# Designing a minibinder against a phosphotyrosine protein phosphatase domain

The target was a phosphotyrosine protein phosphatase I domain-containing protein from Eubacteriales.

Target sequence: MRIVFVCTGNTCRSPMAEGLARGILGADIQVESAGLAAWEGEPAAAQAVQVLKEKGIDLTSHQARLARREILASADWIIPMTGAHEVQLKGAFPEFAAKIKRLGRWAGDGKDQDIPDPWGGSVERYRRCAEDMEALLHKVKASLEGRH

Starting minibinder: SEERIDAILFRMIRILRRIVRRAGNPNADEYFRELDRIERALNRARRSRDAAERRETRLRVLMKLIHASDSLQ

Predicted complex (target, then binder):
């Protein structure tokens, strides 16, 4: 199974989601991330690196990527961080609409909450963001344990 | 027209720079670096002879400006 998280810049939310998911979902699930407007090659934000380091996850090698058709085509699930990202993805890639689900919906709790953007904010905003995504990813793990 | 779209995008950049400058945001340098990158990307796109490249870059520029604007609120 291959999962691609999508935000705007691929430096904050989606790299953190990728790192957290890799730790939570296990080694037989391939996890990637991309951005709808990423500056190619940009590292993860320092605050994101710090927060994930506190959780034992190393983001220092992250390089931002554009959410190109080739990357999205190979995914089993495309996971936007917000409703706005979901709309943008479905508009640009209508052929992938069936595999585009926000993280809360993918977690199976029926909620479809946006992940707030920590960019431009404090480490504490990034930490809250990471905690929110982590909680949802544990729900995804529980859902997947009965499926392959 | 492309010229009119560019005028709007450059105006957005100027407004956001002013907002960041006046707000005294503790992460102001991060905003200024991003706005500088956006402006450079828009200028490069305007010099491109590839119409698809110009359109795609303008869309990304708009998305980045909306993103920066939202984070300032």
């Amino acid at each position: 199974m291959r999962i691609v998280f999508v935000c705007t810049g691929n430096t904050c939310r989606s790299p953190m989601a990728e790192g957290l998911a890799r730790g939570i979902l296990g080694a037989d699930i391939q996890v990637e991330s991309a951005g709808l407007a990423a500056w190619e090659g940009e590292p993860a934000a320092a605050q994101a690196v710090q927060v994930l380091k506190e959780k034992g996850i190393d983001l220092t090698s992250h390089q931002a990527r554009l959410a190109r058709r080739e990357i999205l085509a190979s995914a089993d699930w495309i996971i936007p961080m917000t409703g706005a990202h979901e709309v943008q993805l479905k508009g640009a890639f209508p052929e992938f609409a069936a595999k585009i689900k926000r993280l809360g919906r993918w977690a199976g709790d029926g909620k479809d909450q946006d992940i707030p953007d920590p960019w431009g904010g404090s480490v504490e905003r990034y930490r809250r963001c990471a905690e929110d995504m982590e909680a949802l990813l544990h729900k995804v793990k529980a859902s997947l344990e009965g499926r392959h | 027209s492309e010229e009119r779209i560019d005028a709007i995008l450059f105006r957005m950049i100027r407004i956001l720079r002013r907002i960041v400058r006046r707000a005294g945001n503790p992460n102001a340098d991060e905003y200024f670096r991003e706005l500088d990158r956006i402006e450079r990307a828009l200028n490069r796109a305007r010099r491109s002879r590839d119409a698809a490249e110009r359109r795609e870059t303008r869309l990304r520029v708009l998305m980045k400006l909306i993103h920066a604007s939202d984070s300032l609120q």

All structures and outcomes described here are computed predictions, and none has been checked by experiment.

## Helix 2 and target W39

With E34->W, the first variant was likely a far poorer binder than the starting design, which remained the reference. On binder helix 2, E34 had hydrogen-bonded to target W39 and touched both it and target W119. The mutant could not be placed confidently on the target. A third bulky indole may have been hard to fit beside those two tryptophans.

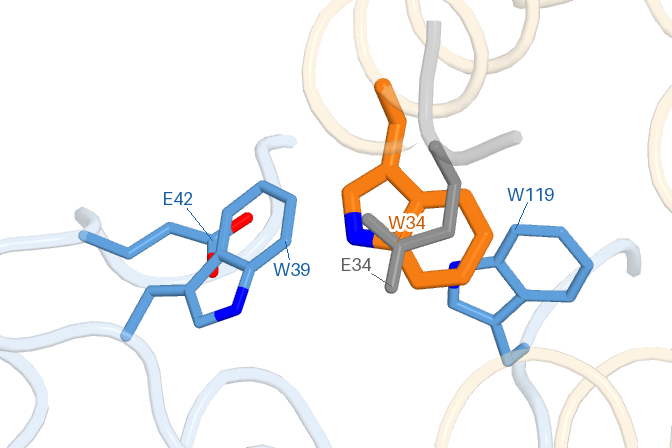
E34->W near target W39, E42 and W119, with the old side chain gray, the new one orange and target residues blue. Only one of the repeated predictions is pictured each time, with dashes for its possible hydrogen bonds; the description keeps to bonds found in a majority of the models.

Taken on its own, I38->K appeared to disfavor binding strongly in the model, and was dropped. One turn along helix 2, I38 had rested against target W39, whereas the lysine variant gave no reliable complex. Replacing a branched hydrocarbon with a flexible, charged side chain may have spoiled a nonpolar patch.

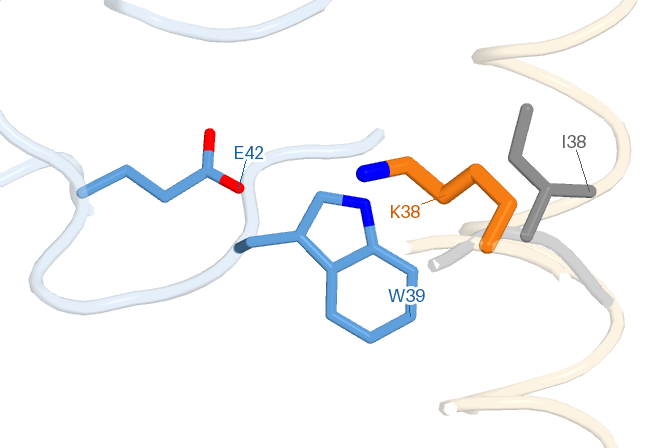
I38->K near target W39 and E42.

## Helix 3 and the binder loop, around target W119 and G120

It seemed from the prediction that A68->H left affinity lower, so the reference stood. A68, on binder helix 3, had only grazed target W119, and with histidine the binding arrangement became uncertain. A polar ring may have been a poor fit where a methyl group had sat.

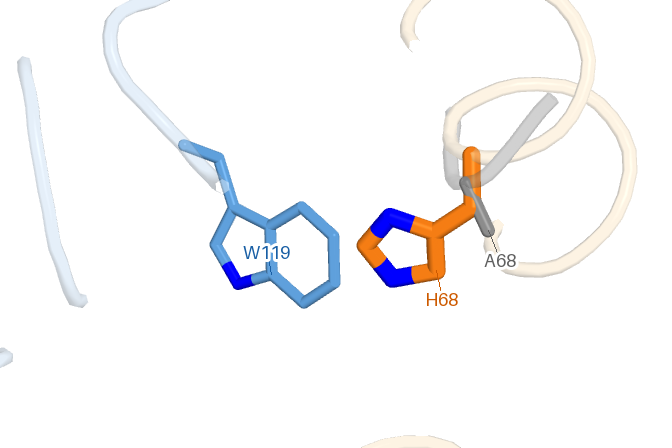
A68->H near target W119.

For N27->Q with A41->H, the predicted outcome was a gain of affinity, and this variant became the reference. In the binder loop, N27 had hydrogen-bonded to the backbone of target G120; the longer glutamine gave up that bond but touched both G120 and G121. On helix 2, H41 met target W39 as alanine had, now with a ring.

Elsewhere, binder R37 settled against target E42 and binder R60 bonded to the target A38 backbone. Binder I38 lost touch with target W39, and binder K64 lost its bond to the target A37 backbone. Neither mutation could be credited alone.

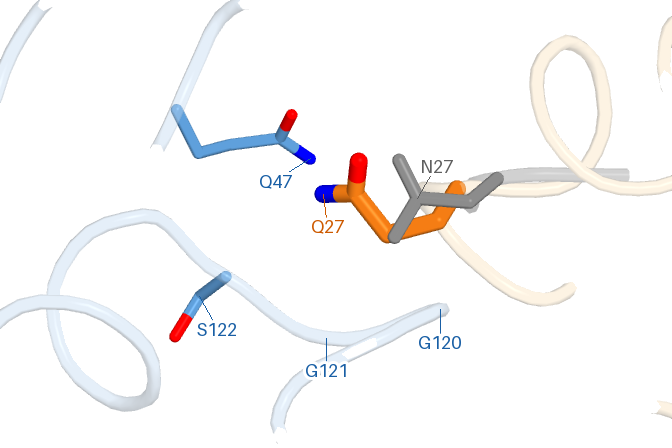
N27->Q near target Q47, G120, G121 and S122.

When A23->S and S71->A were introduced, the computed verdict was no real change in binding, and neither was kept. Position 23, on helix 1, had no lasting contact with the target either way. On helix 3, A71 still touched target W119 but lacked the serine's hydrogen bond to its backbone, which suggested that this bond was dispensable.

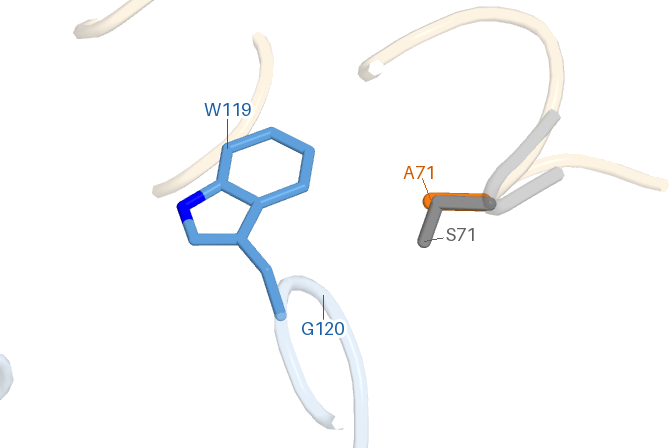
S71->A near target W119 and G120.

With K64->Y, the variant was likely a much poorer binder than the reference, and was discarded. K64, on helix 3, had lain against target A37 and W39; tyrosine left no trustworthy model of the complex. The site may have needed a flexible, positively charged chain, which a rigid, neutral ring could not imitate.

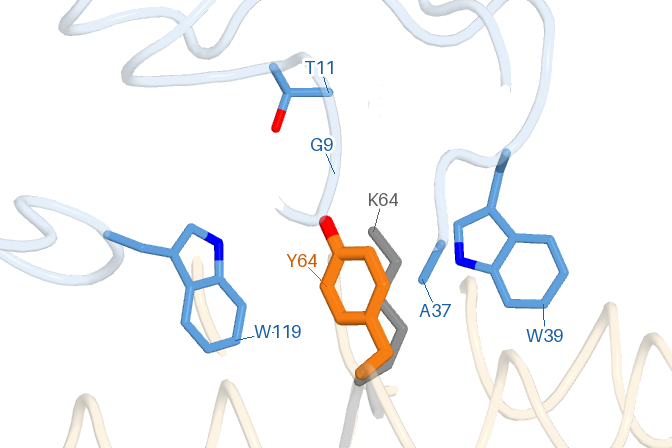
K64->Y near target G9, A37, W39 and W119.

Taken together, Q27->N and S71->G were predicted to disfavor binding, so the reference held. N27 regained its bond to the target G120 backbone but no longer reached G121, while G71 lost steady contact with target W119. Glycine removes side-chain surface and tends to destabilize helices, although the loop reversion could equally have been responsible.

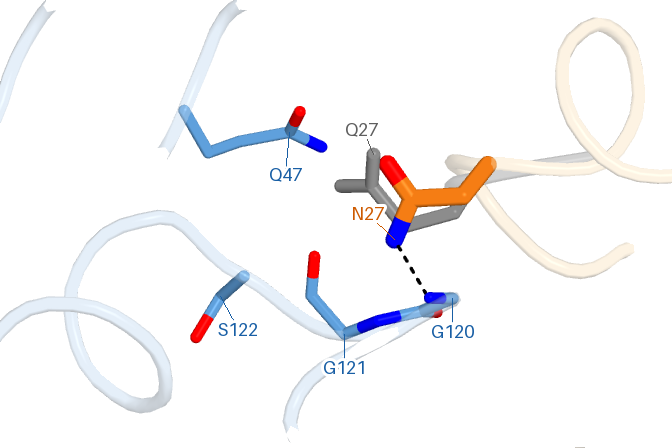
Q27->N near target Q47, G120, G121 and S122.

In the model, E30->D seemed to leave affinity where it was, and it was not adopted. On helix 2, E30 had leaned on target W119, whereas the shorter aspartate hydrogen-bonded to target Q47 instead. One contact may simply have made up for the other.

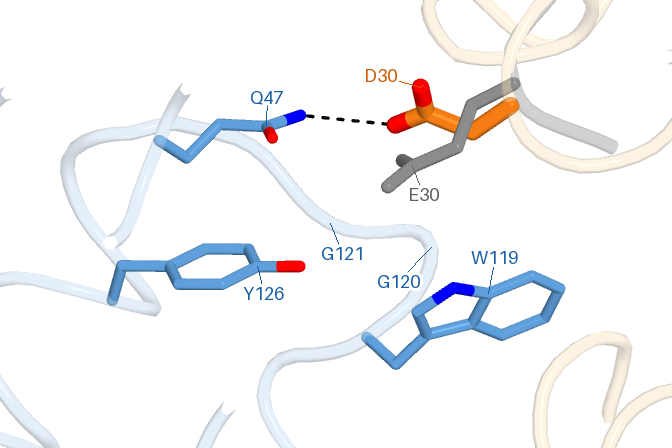
E30->D near target Q47, W119, G120 and Y126.

## Helix 3, facing target A37, E42 and D117

For K64->R, the prediction was a gain of affinity, and arginine was carried forward. It kept the lysine's contacts with target A37 and W39, and added a hydrogen bond to the A37 backbone and a salt bridge with target E42. Arginine's broad guanidinium group can donate hydrogen bonds in several directions, which plausibly let it serve both partners.

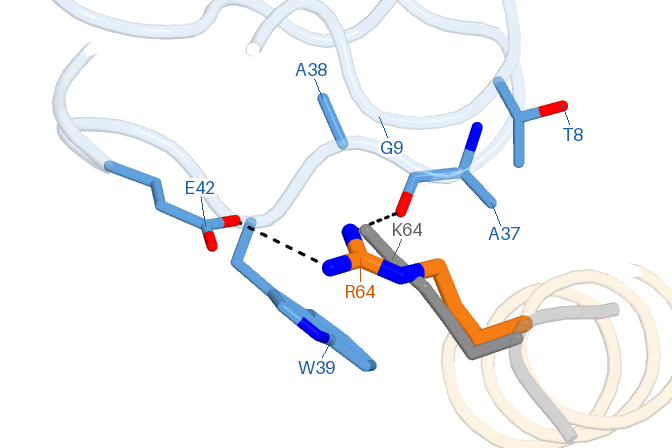
K64->R near target A37, A38, W39 and E42.

When H67->Y was introduced, the computed verdict was impaired binding, and it was set aside. On helix 3, H67 had touched target T8, D117 and W119 and hydrogen-bonded to D117. Tyrosine retained only the contact with T8, perhaps because its longer ring system could not present a donor to the aspartate.

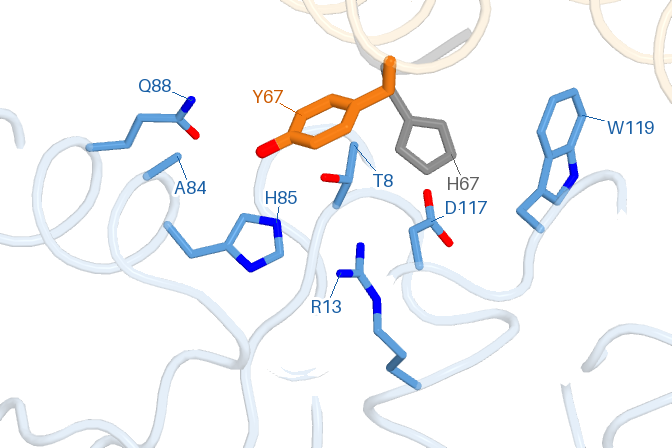
H67->Y near target T8, R13, D117 and W119.

With R64->E, the variant was likely a far weaker binder than the reference, which kept its arginine. R64's links to target A37, W39 and E42 gave way to a complex that could not be modelled with confidence. A carboxylate cannot donate a hydrogen bond to a backbone carbonyl, and it would probably have repelled target E42.

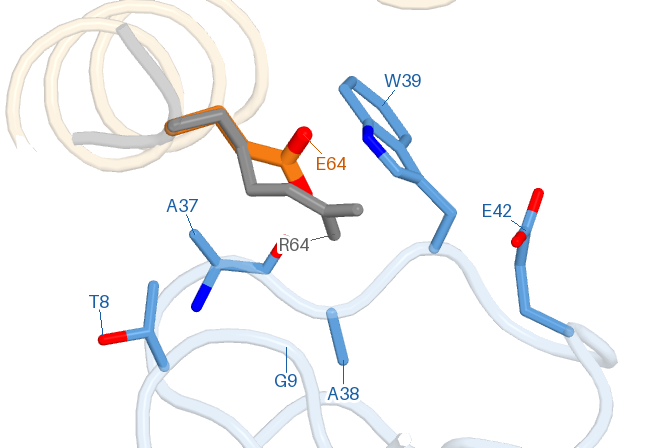
R64->E near target A37, A38, W39 and E42.

Taken on its own, H67->Q appeared to favor binding strongly in the prediction, and this variant became the reference. Glutamine preserved the hydrogen bond to target D117 and the contacts with target T8 and W119. Binder Y31 gained a bond to the target G120 backbone and binder E34 one to target W39, while binder E30 lost one to target W119.

The local contacts hardly explained so large a gain. A slim, flexible amide may have satisfied D117 while letting helix 2 seat better than either ring at position 67 had allowed.

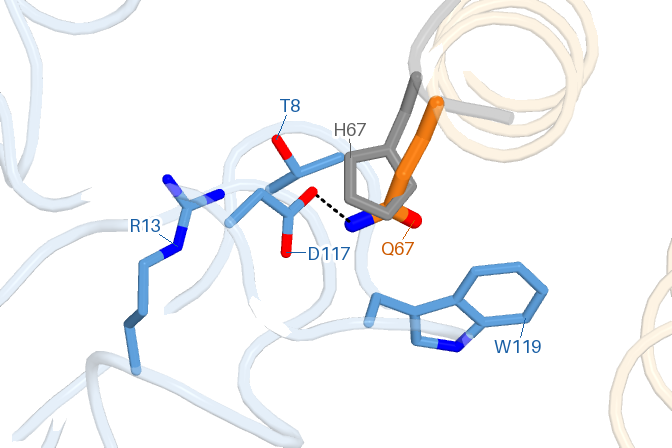
H67->Q near target T8, R13, D117 and W119.

## Target W119 and binder helix 1

It seemed that A68->V left predicted affinity unchanged, so alanine stayed. Both residues touched target W119 from helix 3. Set beside the histidine result, this suggested that the position accepted a modest nonpolar side chain more readily than a polar ring.

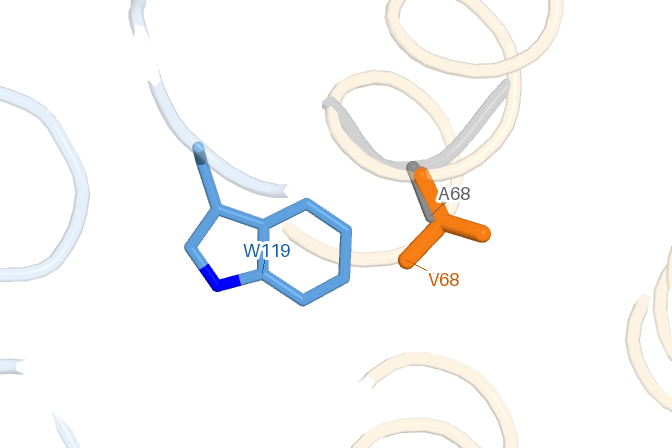
A68->V near target W119.

For V20->T with A23->S, the predicted outcome was essentially unaltered affinity, and the reference was retained. Both positions lay on helix 1, without persistent target contact before or after, so the new hydroxyl groups had no evident partner across the interface.

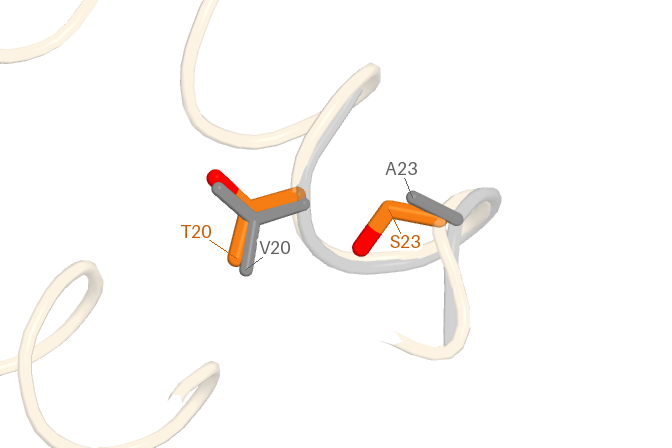
V20->T and A23->S, with no target residue close enough to be drawn.

## Helices 2 and 3 across the target loops

When R37->M, R60->Q, M63->V and A68->E were introduced together, the computed verdict was severely impaired binding, and all were discarded. On helix 2, M37 still touched target W39 but lost the arginine's salt bridge with target E42. On helix 3, Q60 kept its contacts with target A37 and W39 and its bond to the A38 backbone, but no longer reached target L66. V63 touched target A37 but not L36, and E68 put a charge against target W119.

Binder E34 also lost its bond to target W39, and binder Q67 its contact with target W119. Shorter side chains and a more negative surface were both plausible causes, but no mutation was isolated.

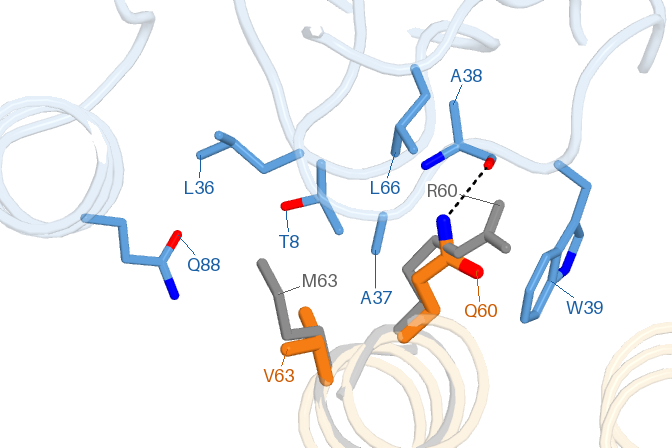
R60->Q and M63->V near target L36, A37, A38, W39 and L66.

With E30->Q and E34->A, the variant was likely on par with the reference in binding, and was not kept. Q30 bonded to target Q47 and touched target W119, just as E30 did in this reference. A34 stayed against W119 but lost the bond to target W39, while binder V61 gained contact with W39.

Alanine also removed a negative charge close to target E42, which may have offset the lost bond. Its tolerance here suggested that the earlier trouble with E34->W came from bulk.

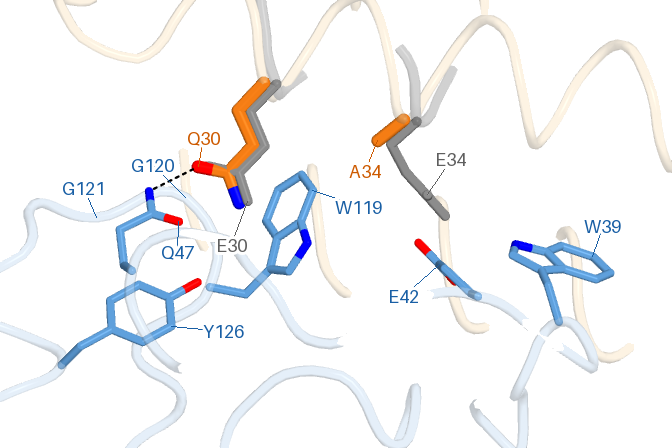
E30->Q and E34->A near target W39, E42, Q47 and W119.

Taken together, E30->K and R64->T appeared to disfavor binding heavily in the model, leaving the reference in place. E30 had engaged target Q47 and W119, and R64 target A37, W39 and E42, but the variant had no dependable placement. A short, neutral threonine was unlikely to replace arginine, although the charge reversal at position 30 may also have contributed.

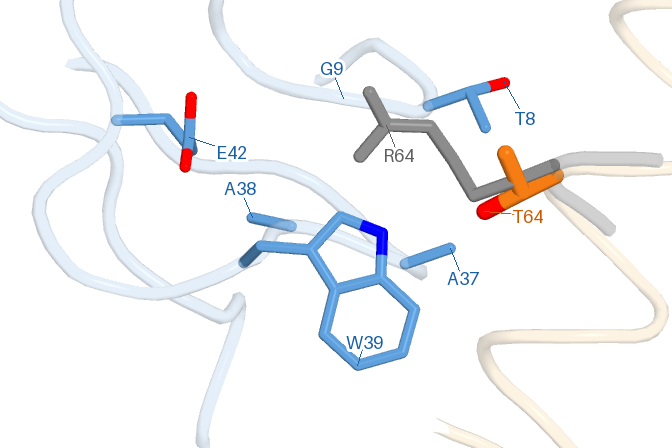
R64->T near target A37, A38, W39 and E42.

It seemed that N25->H, T57->V, A68->V and S71->A together left predicted affinity higher, and all were carried forward. Loop position 25 only brushed target G120 before and after, and position 57 on helix 3 made no stable target contact in either form. V68 and A71 both touched target W119, though the serine's backbone bond was gone. Binder Q27 lost contact with target G120 and G121.

These contacts did not explain the gain. A68->V alone, and S71->A in an earlier pair, had looked neutral, so the benefit may have come from the combination or from the other mutations.

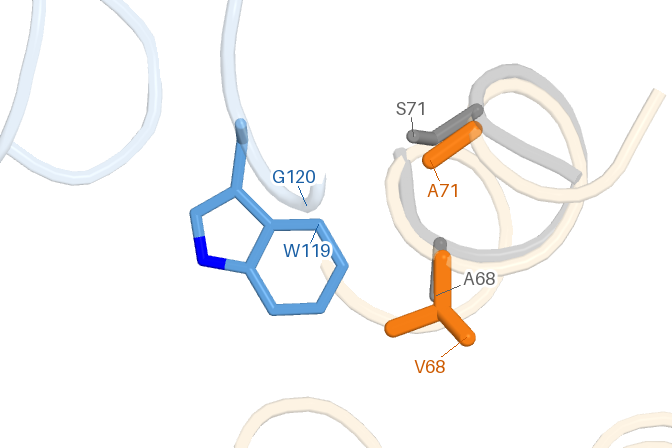
S71->A and A68->V near target W119 and G120.

For E34->F, H41->F, M63->F and R64->M, the predicted outcome was a large loss of affinity, and none was adopted. F34 touched target W39 and W119 without the hydrogen bond to W39, and F41 met W39 as histidine had. F63 kept target L36 but exchanged A37 for Q88. M64 touched only target W39, losing the A37 contacts and the E42 salt bridge.

Binder Q27 gained a bond to the target G121 backbone, but binder E30 lost its bond to target Q47, and binder R37 and R60 lost close contact with target E42 and W39, respectively. Nonpolar bulk apparently could not replace the polar links, though blame could not be assigned to one mutation.

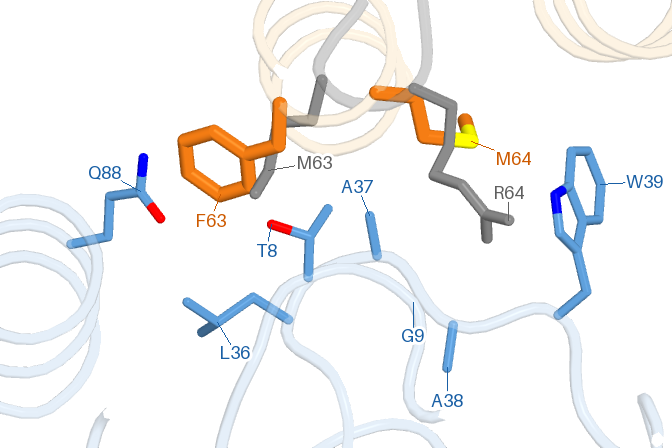
R64->M and M63->F near target L36, A37, W39 and Q88.

## The whole interface

The best design overall carried N25->H, N27->Q, A41->H, T57->V, K64->R, H67->Q, A68->V and S71->A. It was predicted to bind far better than the starting design, with a confidently modelled interface.

Best design: SEERIDAILFRMIRILRRIVRRAGHPQADEYFRELDRIERHLNRARRSRDAAERREVRLRVLMRLIQVSDALQ

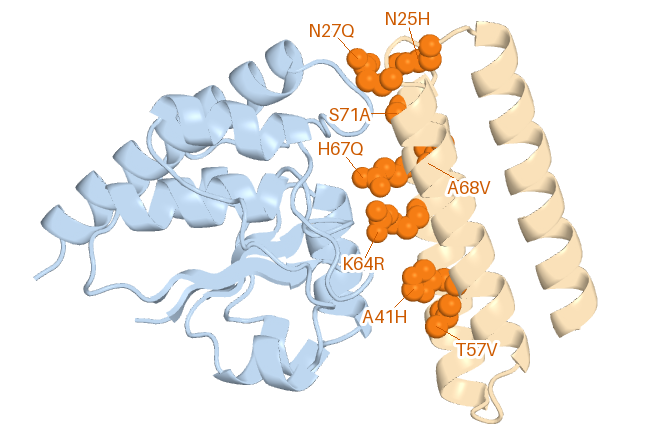
The whole final complex, with the target pale blue, the binder pale orange and side chains that differ from the start as orange spheres.

The predictions favored a binder that covered target W39 and W119 with helices 2 and 3 and made polar links to the loops around them. The clearest preferences were arginine at binder position 64, reaching the target A37 backbone and E42, and glutamine at 67, bonding to target D117.

In support, binder Y31 met target W119 and G120, binder R37 paired with target E42, and binder H41 lay against target W39. The long binder side chains R60 and M63 covered target L36, A37 and L66. These roles were not tested individually. Small nonpolar residues suited binder positions 68 and 71 beside target W119, while position 30 tolerated glutamate, aspartate or glutamine.

The predictions argued against large aromatics at binder positions 34, 64 and 67, lysine at 38, histidine at 68 and, less certainly, glycine at 71. Above all, they favored keeping a positive charge at 64, since every variant without it was predicted to bind far more weakly.